# Substitutions in a minibinder for ribosomal protein L7/L12

The target is ribosomal protein L7/L12 from Pseudomonas.

Target sequence: MHSDNPNYASENNLYAVWLDSVGPDLIAVIAAVRELTGLPFGDAKALVESAPVAIATEISKDTADWAKARLEQARAQASVRPS

Starting binder sequence: SREEKMLITIDDFYSHVESELEKKGLEPDYEFMKKIEEKMKKKFYEVKAKGKTLLDWFKELLELAKKEIPKNEIEKEIIEDYIEFLENMIDIVQ

This is the structural model for those sequences.
Amino acid sequence: MHSDNPNYASENNLYAVWLDSVGPDLIAVIAAVRELTGLPFGDAKALVESAPVAIATEISKDTADWAKARLEQARAQASVRPS
Amino acid sequence: SREEKMLITIDDFYSHVESELEKKGLEPDYEFMKKIEEKMKKKFYEVKAKGKTLLDWFKELLELAKKEIPKNEIEKEIIEDYIEFLENMIDIVQ
């Protein structure tokens, strides 16, 4: 195990979380996106309605994984992608 | 639950009105916004007791909001933002 492996470099804010599909509960998804982004209601609604869309970019894999789980808790489909 | 959706909706209402007032350079009148929140809660339980939906709740709130008579310019702006919010909620759930 080496400290200079590519995983260390790629773990430093090289990921994005995507909202792939809103699912059946748009109220819950907008709430999740507001929590994740800090956007006011209207901007969060517009963002969610533009899915598939990146919700956050240039974040760590751990942050992206957490955000994906949060969106899935709202019954959305989400993915973690390289930024 | 329906109650969790009501609480989320109220938080979204505050978020929307605060943001719109900020864009206009206006300070929120939280006493008046609290009165709107109380009316939203009261209507929620009336609508729920009749077996009606979240959509019915928003539509009935919208009809009441359109009849509100503002006492001053800040109340007028808050009512307009609230109406816009309710129209957005109707769009979300229908």

All structures here are computed, and every binding outcome is inferred from them rather than measured.

## H16Y

What happens when tyrosine replaces H16 in the binder's first helix?

Prediction: H16Y is expected to reduce affinity sharply. H16 rests against target F41, whereas the variant has no reliable placement on the target. The larger ring may not fit. The starting design remains the incumbent, the best design so far.

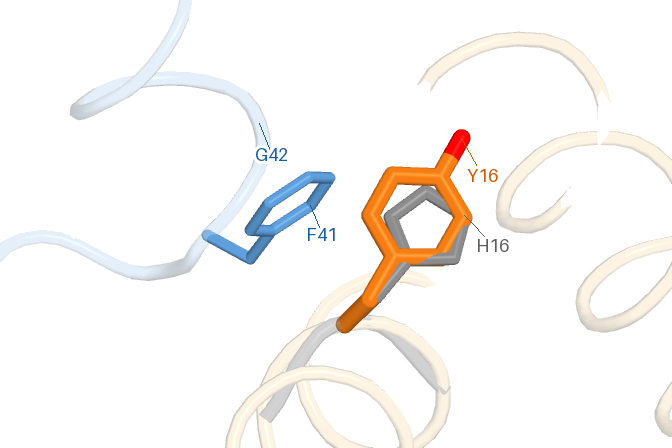
H16Y overlaid on the earlier pose, with the old side chain in gray, the new one in orange, and target F41 and G42 in blue. Each close-up shows one of several predicted models, with close polar atoms joined by dashes; a bond that most other predictions lack is treated as absent in the text.

## K5I

How does the binder fare with isoleucine in place of K5, also in helix 1?

Prediction: Predicted binding is greatly reduced. K5 forms a salt bridge with target D25 and lies against target I27. Isoleucine is hydrophobic but cannot pair with a charge, which may be why no dependable complex emerges.

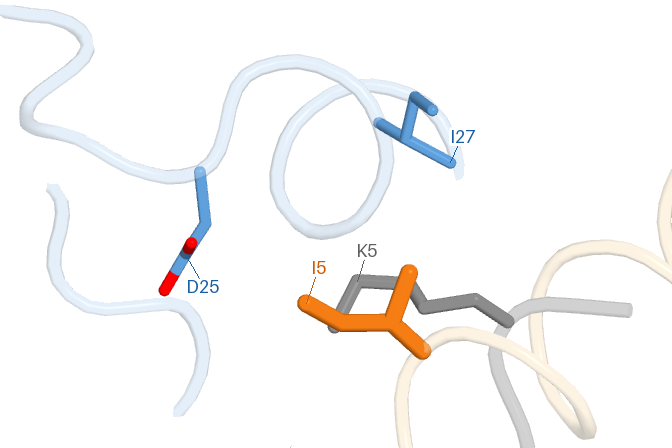
K5I beside target D25 and I27.

## N88H

What does histidine do in place of N88, in the binder's fourth helix?

Prediction: This substitution is predicted to be strongly deleterious. N88 contacts target F41 and K45, and with histidine the binding arrangement becomes uncertain. A rigid ring may be hard to accommodate beside those side chains.

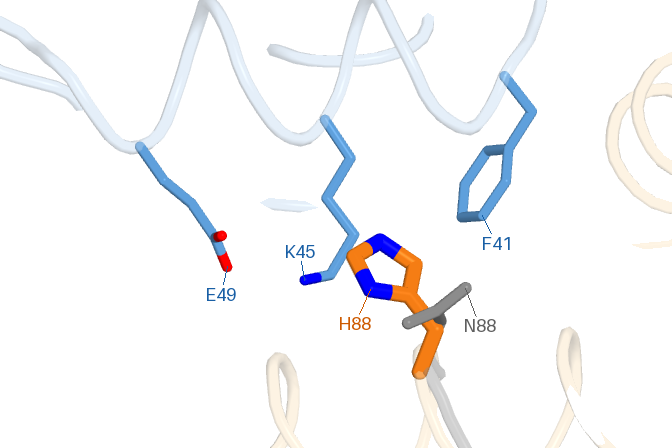
N88H overlaid on the earlier pose, with target F41, K45 and E49.

## D11Q

What follows from exchanging the acidic D11 in binder helix 1 for neutral glutamine?

Prediction: Predicted binding is improved, and the D11Q variant becomes the incumbent. D11 makes a salt bridge with target R34, while Q11 only grazes that arginine, so the contacts alone do not explain the gain. Binder D12 also pairs with R34, and a second acid so close by may cost more in repulsion and lost hydration than it returns.

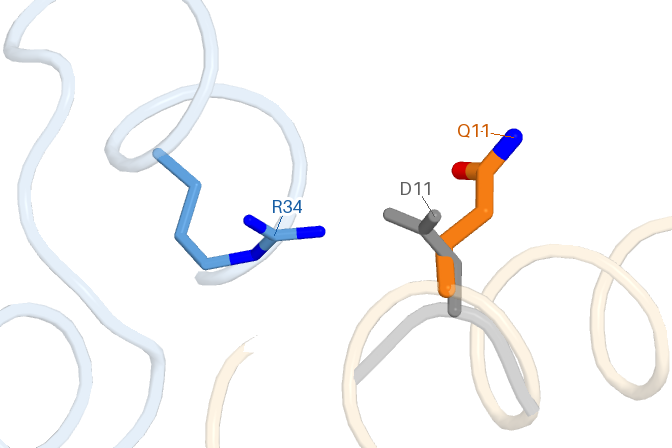
D11Q next to target R34.

## I8L

With Q11 carried forward, what is the effect of changing I8 in binder helix 1 to its isomer, leucine?

Prediction: A large loss of affinity is expected. I8 sits against target I27 and A31, but the leucine variant cannot be placed with confidence. The two side chains have the same volume, so the position of the branch probably matters on this hydrophobic surface.

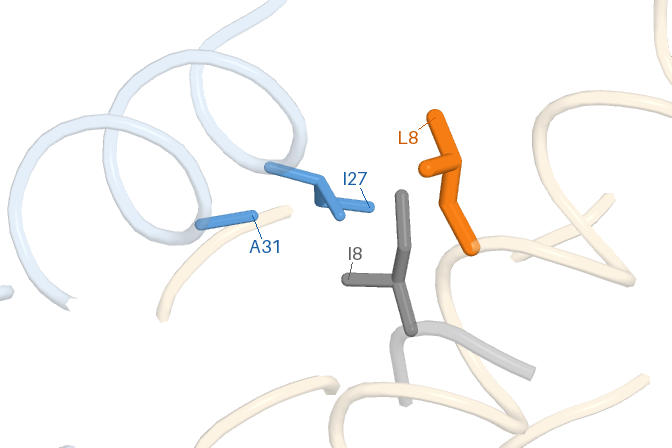
I8L with target I27 and A31.

## D12V

How does valine compare with aspartate at position 12 of binder helix 1?

Prediction: D12V is predicted to be highly deleterious. D12 pairs with target R34 and touches target F41; the variant finds no convincing bound position. Valine removes the salt bridge and may be too short to supply much packing in exchange.

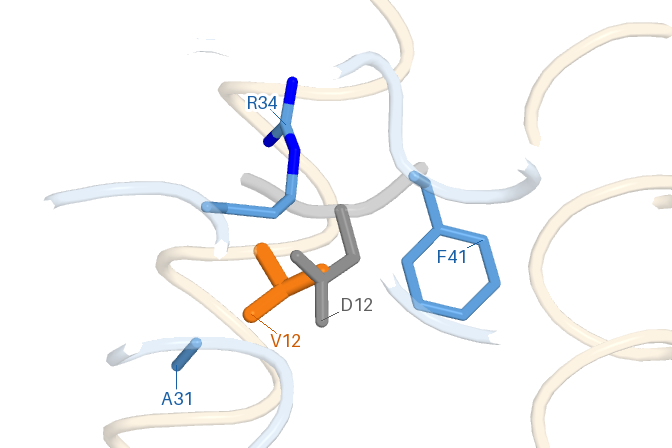
D12V near target A31, R34 and F41.

## F58M

What if F58, in the binder's third helix, becomes methionine?

Prediction: Predicted binding falls steeply. In the incumbent, F58 reaches target I27, and with methionine the complex is poorly defined. The ring may support the binder's own helices as well as this contact, though the result cannot separate those roles.

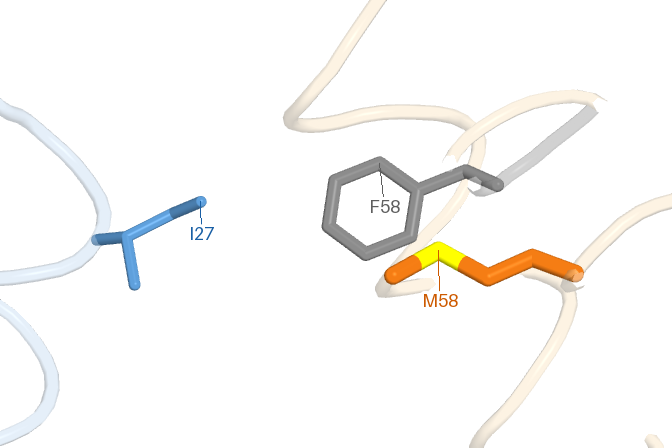
F58M alongside target I27.

## N88Y

How does tyrosine fare at binder position 88 in helix 4?

Prediction: N88Y is expected to reduce affinity greatly. Asparagine's contacts with target F41 and K45 give way to an uncertain binding arrangement. Together with the histidine result, this suggests that aromatic rings fit poorly here.

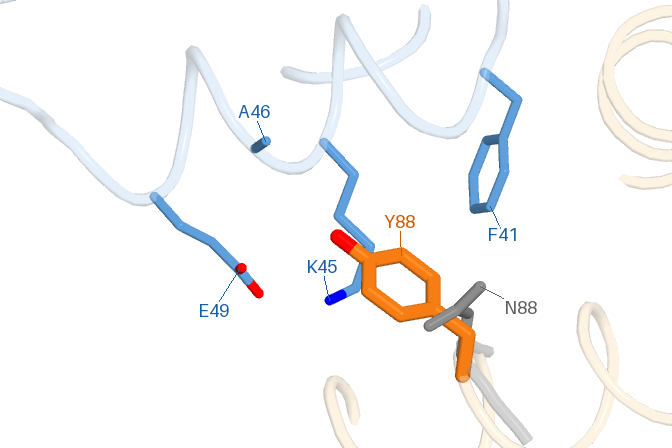
N88Y superimposed on the earlier pose, with target F41, K45, A46 and E49.

## K5R

What happens if K5 in binder helix 1 becomes arginine, another positive residue?

Prediction: The exchange is predicted to be strongly deleterious. Lysine engages target D25 and I27, but the arginine variant has no reliable orientation on the target. Since neither isoleucine nor arginine stands in for it, the site seems to need both lysine's slender chain and its compact charged tip.

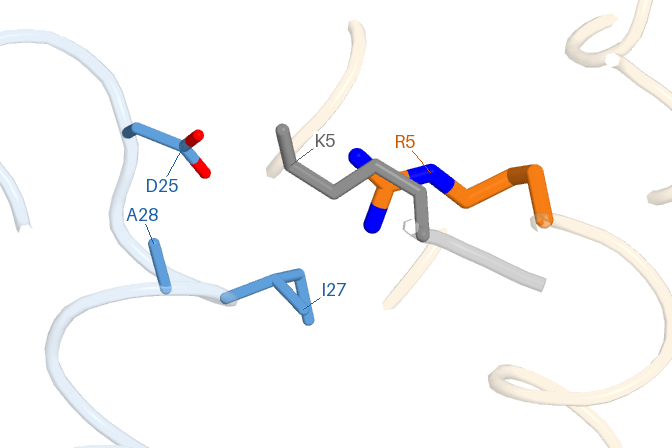
K5R near target D25, I27 and A28.

## N88D

What comes of turning the amide of N88, in binder helix 4, into an acid?

Prediction: Predicted binding is essentially unchanged, and the incumbent keeps N88. Aspartate has nearly the same shape and likewise rests against target F41 and K45. No salt bridge with K45 appears, a reminder that neighboring opposite charges do not necessarily pair.

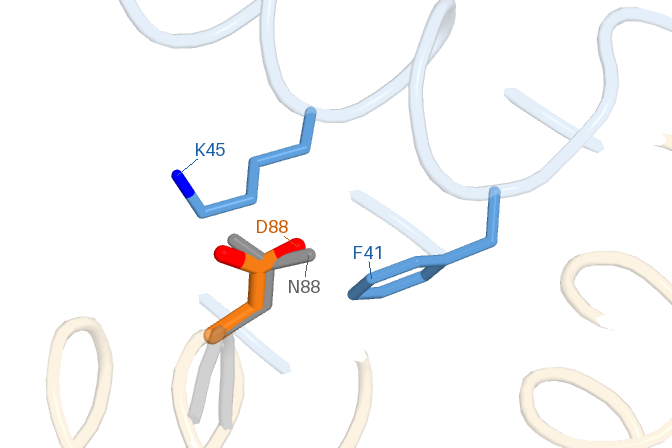
N88D beside target F41 and K45.

## H16L

How does the design respond to leucine in place of H16 in binder helix 1?

Prediction: Affinity is expected to drop substantially. H16 touches target F41, while the leucine variant yields no trustworthy complex. With both tyrosine and leucine disfavored, histidine's combination of a small flat ring and polarity may be what suits this spot.

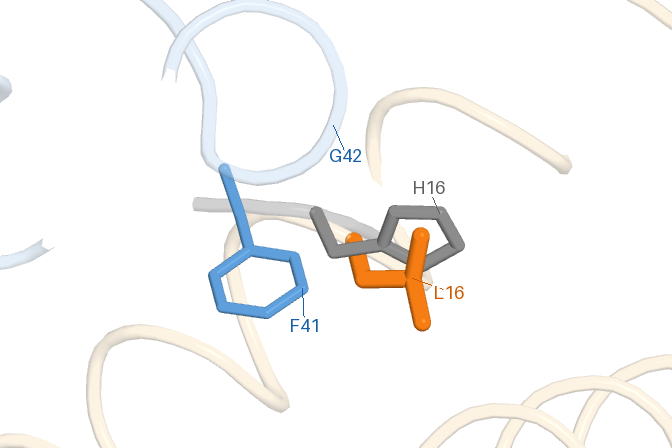
H16L with target F41 and G42.

## S19E

What does glutamate do in place of S19, farther along binder helix 1?

Prediction: S19E is predicted to be severely deleterious. Serine and glutamate both contact target P40, so the contacts leave the loss unexplained. One possibility is the cost of holding a charge against proline's nonpolar ring.

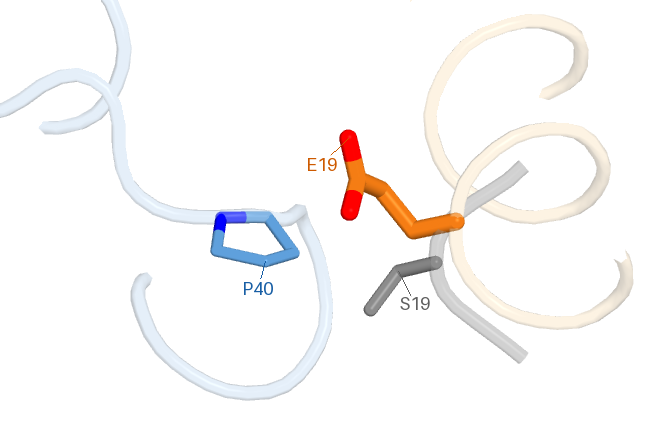
S19E next to target P40.

## F85I

What is the result of replacing F85 in binder helix 4 with isoleucine?

Prediction: Predicted binding is much reduced. F85 meets target F41, one aromatic residue against another, and the variant's placement is uncertain. A shorter, branched side chain probably cannot reproduce the ring's broad contact surface.

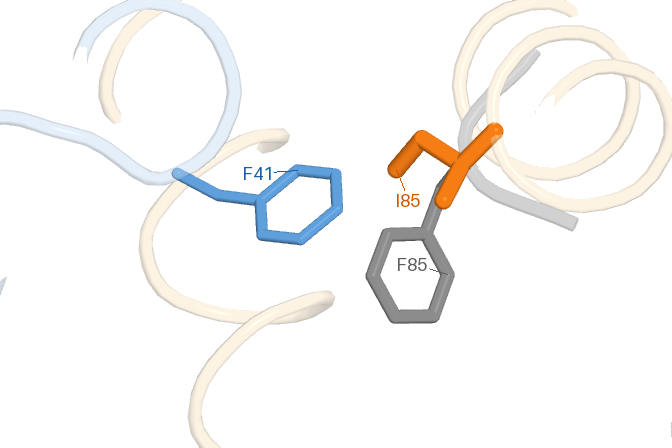
F85I overlaid on the earlier pose, with target F41.

## N88M

How does methionine compare with asparagine at position 88 of binder helix 4?

Prediction: N88M is expected to enhance affinity, and it joins D11Q in the incumbent. The partners are still target F41 and K45. Methionine is flexible and nonpolar, so it may mold to the phenyl ring and the lysine's hydrocarbon stem in a way that rigid histidine and tyrosine cannot.

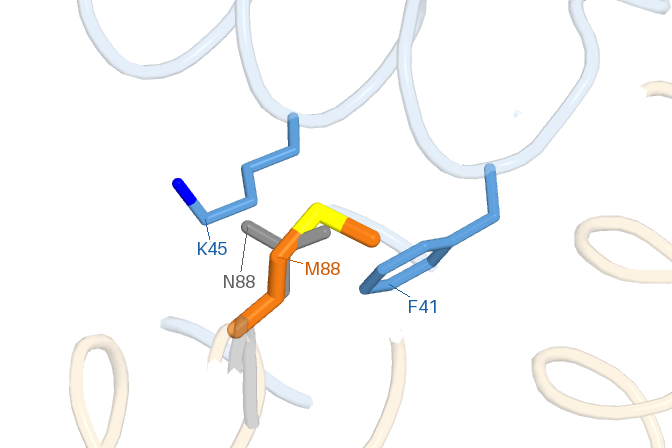
N88M with target F41 and K45.

## S15V

In the D11Q/N88M incumbent, what happens when S15 in helix 1 becomes valine?

Prediction: This variant shows a large reduction in predicted binding. S15 hydrogen-bonds to target R34 and to the backbone of target F41, whereas valine has no hydroxyl and keeps no consistent contact. Binder I8 also loses target A31, and binder H16 loses target F41, suggesting that the serine helps position the whole helix.

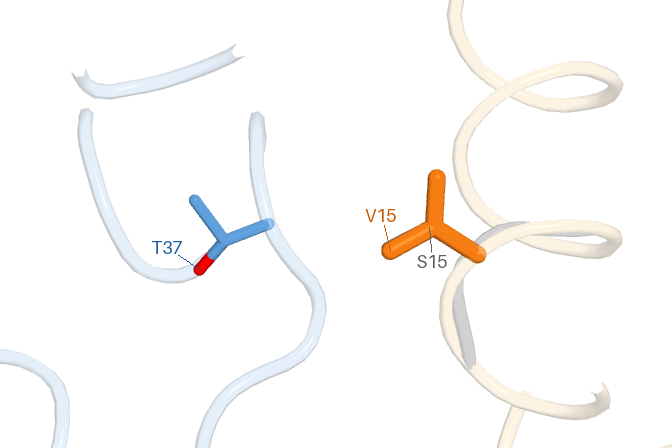
S15V with target T37, the earlier binder overlaid on the new pose.

## F85Y

What if F85 in binder helix 4 gains a hydroxyl and becomes tyrosine?

Prediction: F85Y is predicted to be highly deleterious. Phenylalanine lies against target F41, but the tyrosine variant has no well-defined bound position despite keeping the ring. The hydroxyl may lack either room or a hydrogen-bond partner.

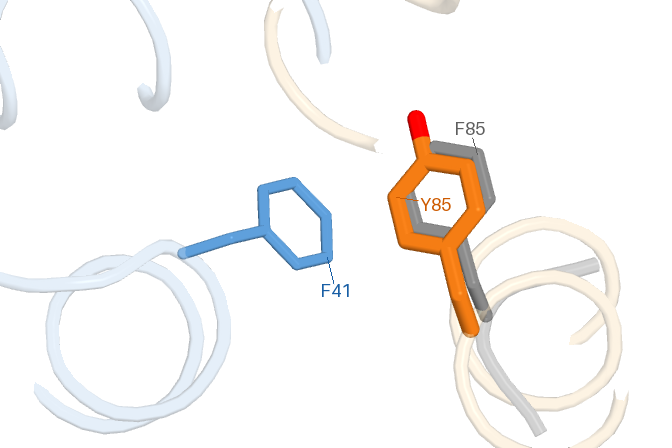
F85Y beside target F41.

## D12F

How does phenylalanine fare in place of D12 in binder helix 1?

Prediction: The substitution is predicted to be beneficial, making D11Q/D12F/N88M the incumbent. The salt bridge to target R34 is gone, but F12 nestles against target I27, I30, A31, R34 and F41. The ring apparently spans a hydrophobic patch that aspartate leaves largely uncovered. Reach could explain the contrast with valine, although that variant also lacks M88.

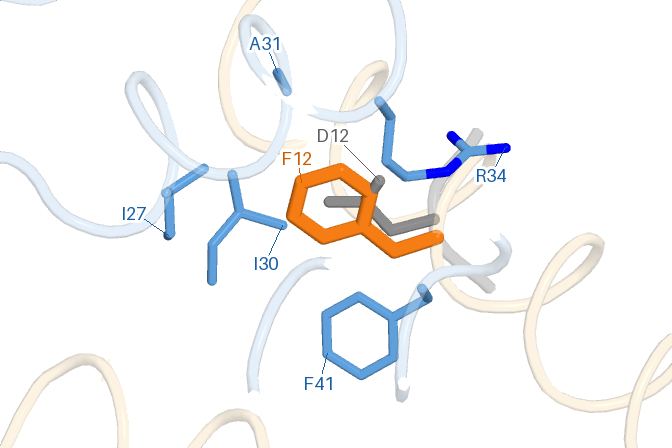
D12F among target I27, I30, A31, R34 and F41.

## F85V

With F12 in place, what does valine do at position 85 of binder helix 4?

Prediction: Predicted binding is reduced, so F85 stays. Valine still touches target F41, presumably over a smaller area. The loss is milder than with isoleucine or tyrosine, but the incumbent has changed, so valine is not necessarily the better substitute.

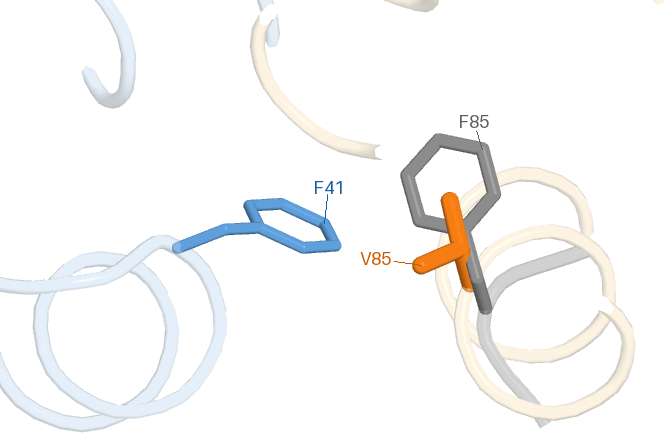
F85V next to target F41.

## M88V

What follows from shortening M88 in binder helix 4 to valine?

Prediction: M88V is predicted to be about neutral, and the incumbent retains methionine. Valine keeps the contacts with target F41 and K45. Elsewhere, binder S19 leaves target P40, and binder D91 loses both its salt bridge with target K45 and its proximity to the like-charged target E49. These changes may offset one another.

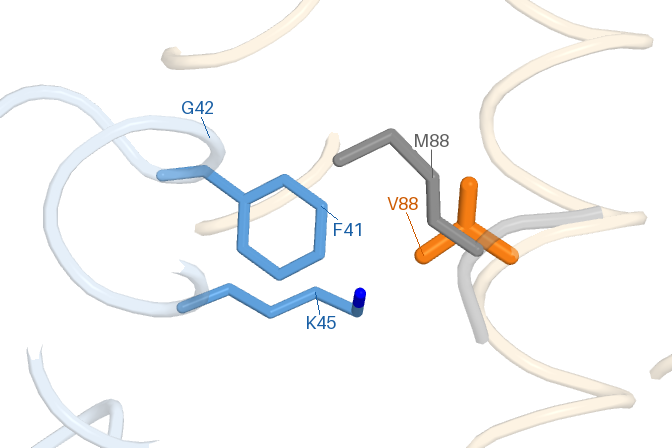
M88V near target F41, G42 and K45.

## The final design: D11Q/D12F/N88M

The best design overall carries D11Q/D12F/N88M. Its predicted binding is greatly improved over the start, and its interface is modelled with confidence.

Final binder sequence: SREEKMLITIQFFYSHVESELEKKGLEPDYEFMKKIEEKMKKKFYEVKAKGKTLLDWFKELLELAKKEIPKNEIEKEIIEDYIEFLEMMIDIVQ

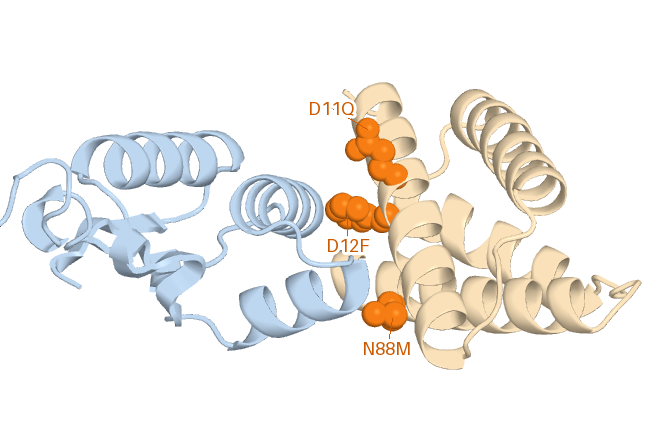
The whole final complex, with the target in pale blue, the binder in pale orange and the side chains changed by D11Q/D12F/N88M as orange spheres.

## What this target wants from a binder

The predictions favor close hydrophobic coverage of target I27, I30, A31 and F41 by binder helices 1 and 4. On the binder, that means phenylalanine at 12 and 85 and isoleucine at 8, with F58 retained in helix 3. Binder M89, I92 and V93 add to this surface, though they are untested. At binder position 88, methionine is favored and valine does about as well, while histidine and tyrosine are best avoided.

The favored polar contacts are specific: binder K5 pairing with target D25, and binder S15 hydrogen-bonding to target R34 and the F41 backbone. The binder also does best in these models with histidine at 16 and with serine rather than glutamate at 19. Salt bridges to target R34 appear dispensable, given glutamine at binder position 11 and a ring that supplies packing at 12.

Above all, the predictions argue against assuming that similar side chains are interchangeable. K5R, I8L and F85Y all look conservative, yet each is expected to reduce affinity sharply.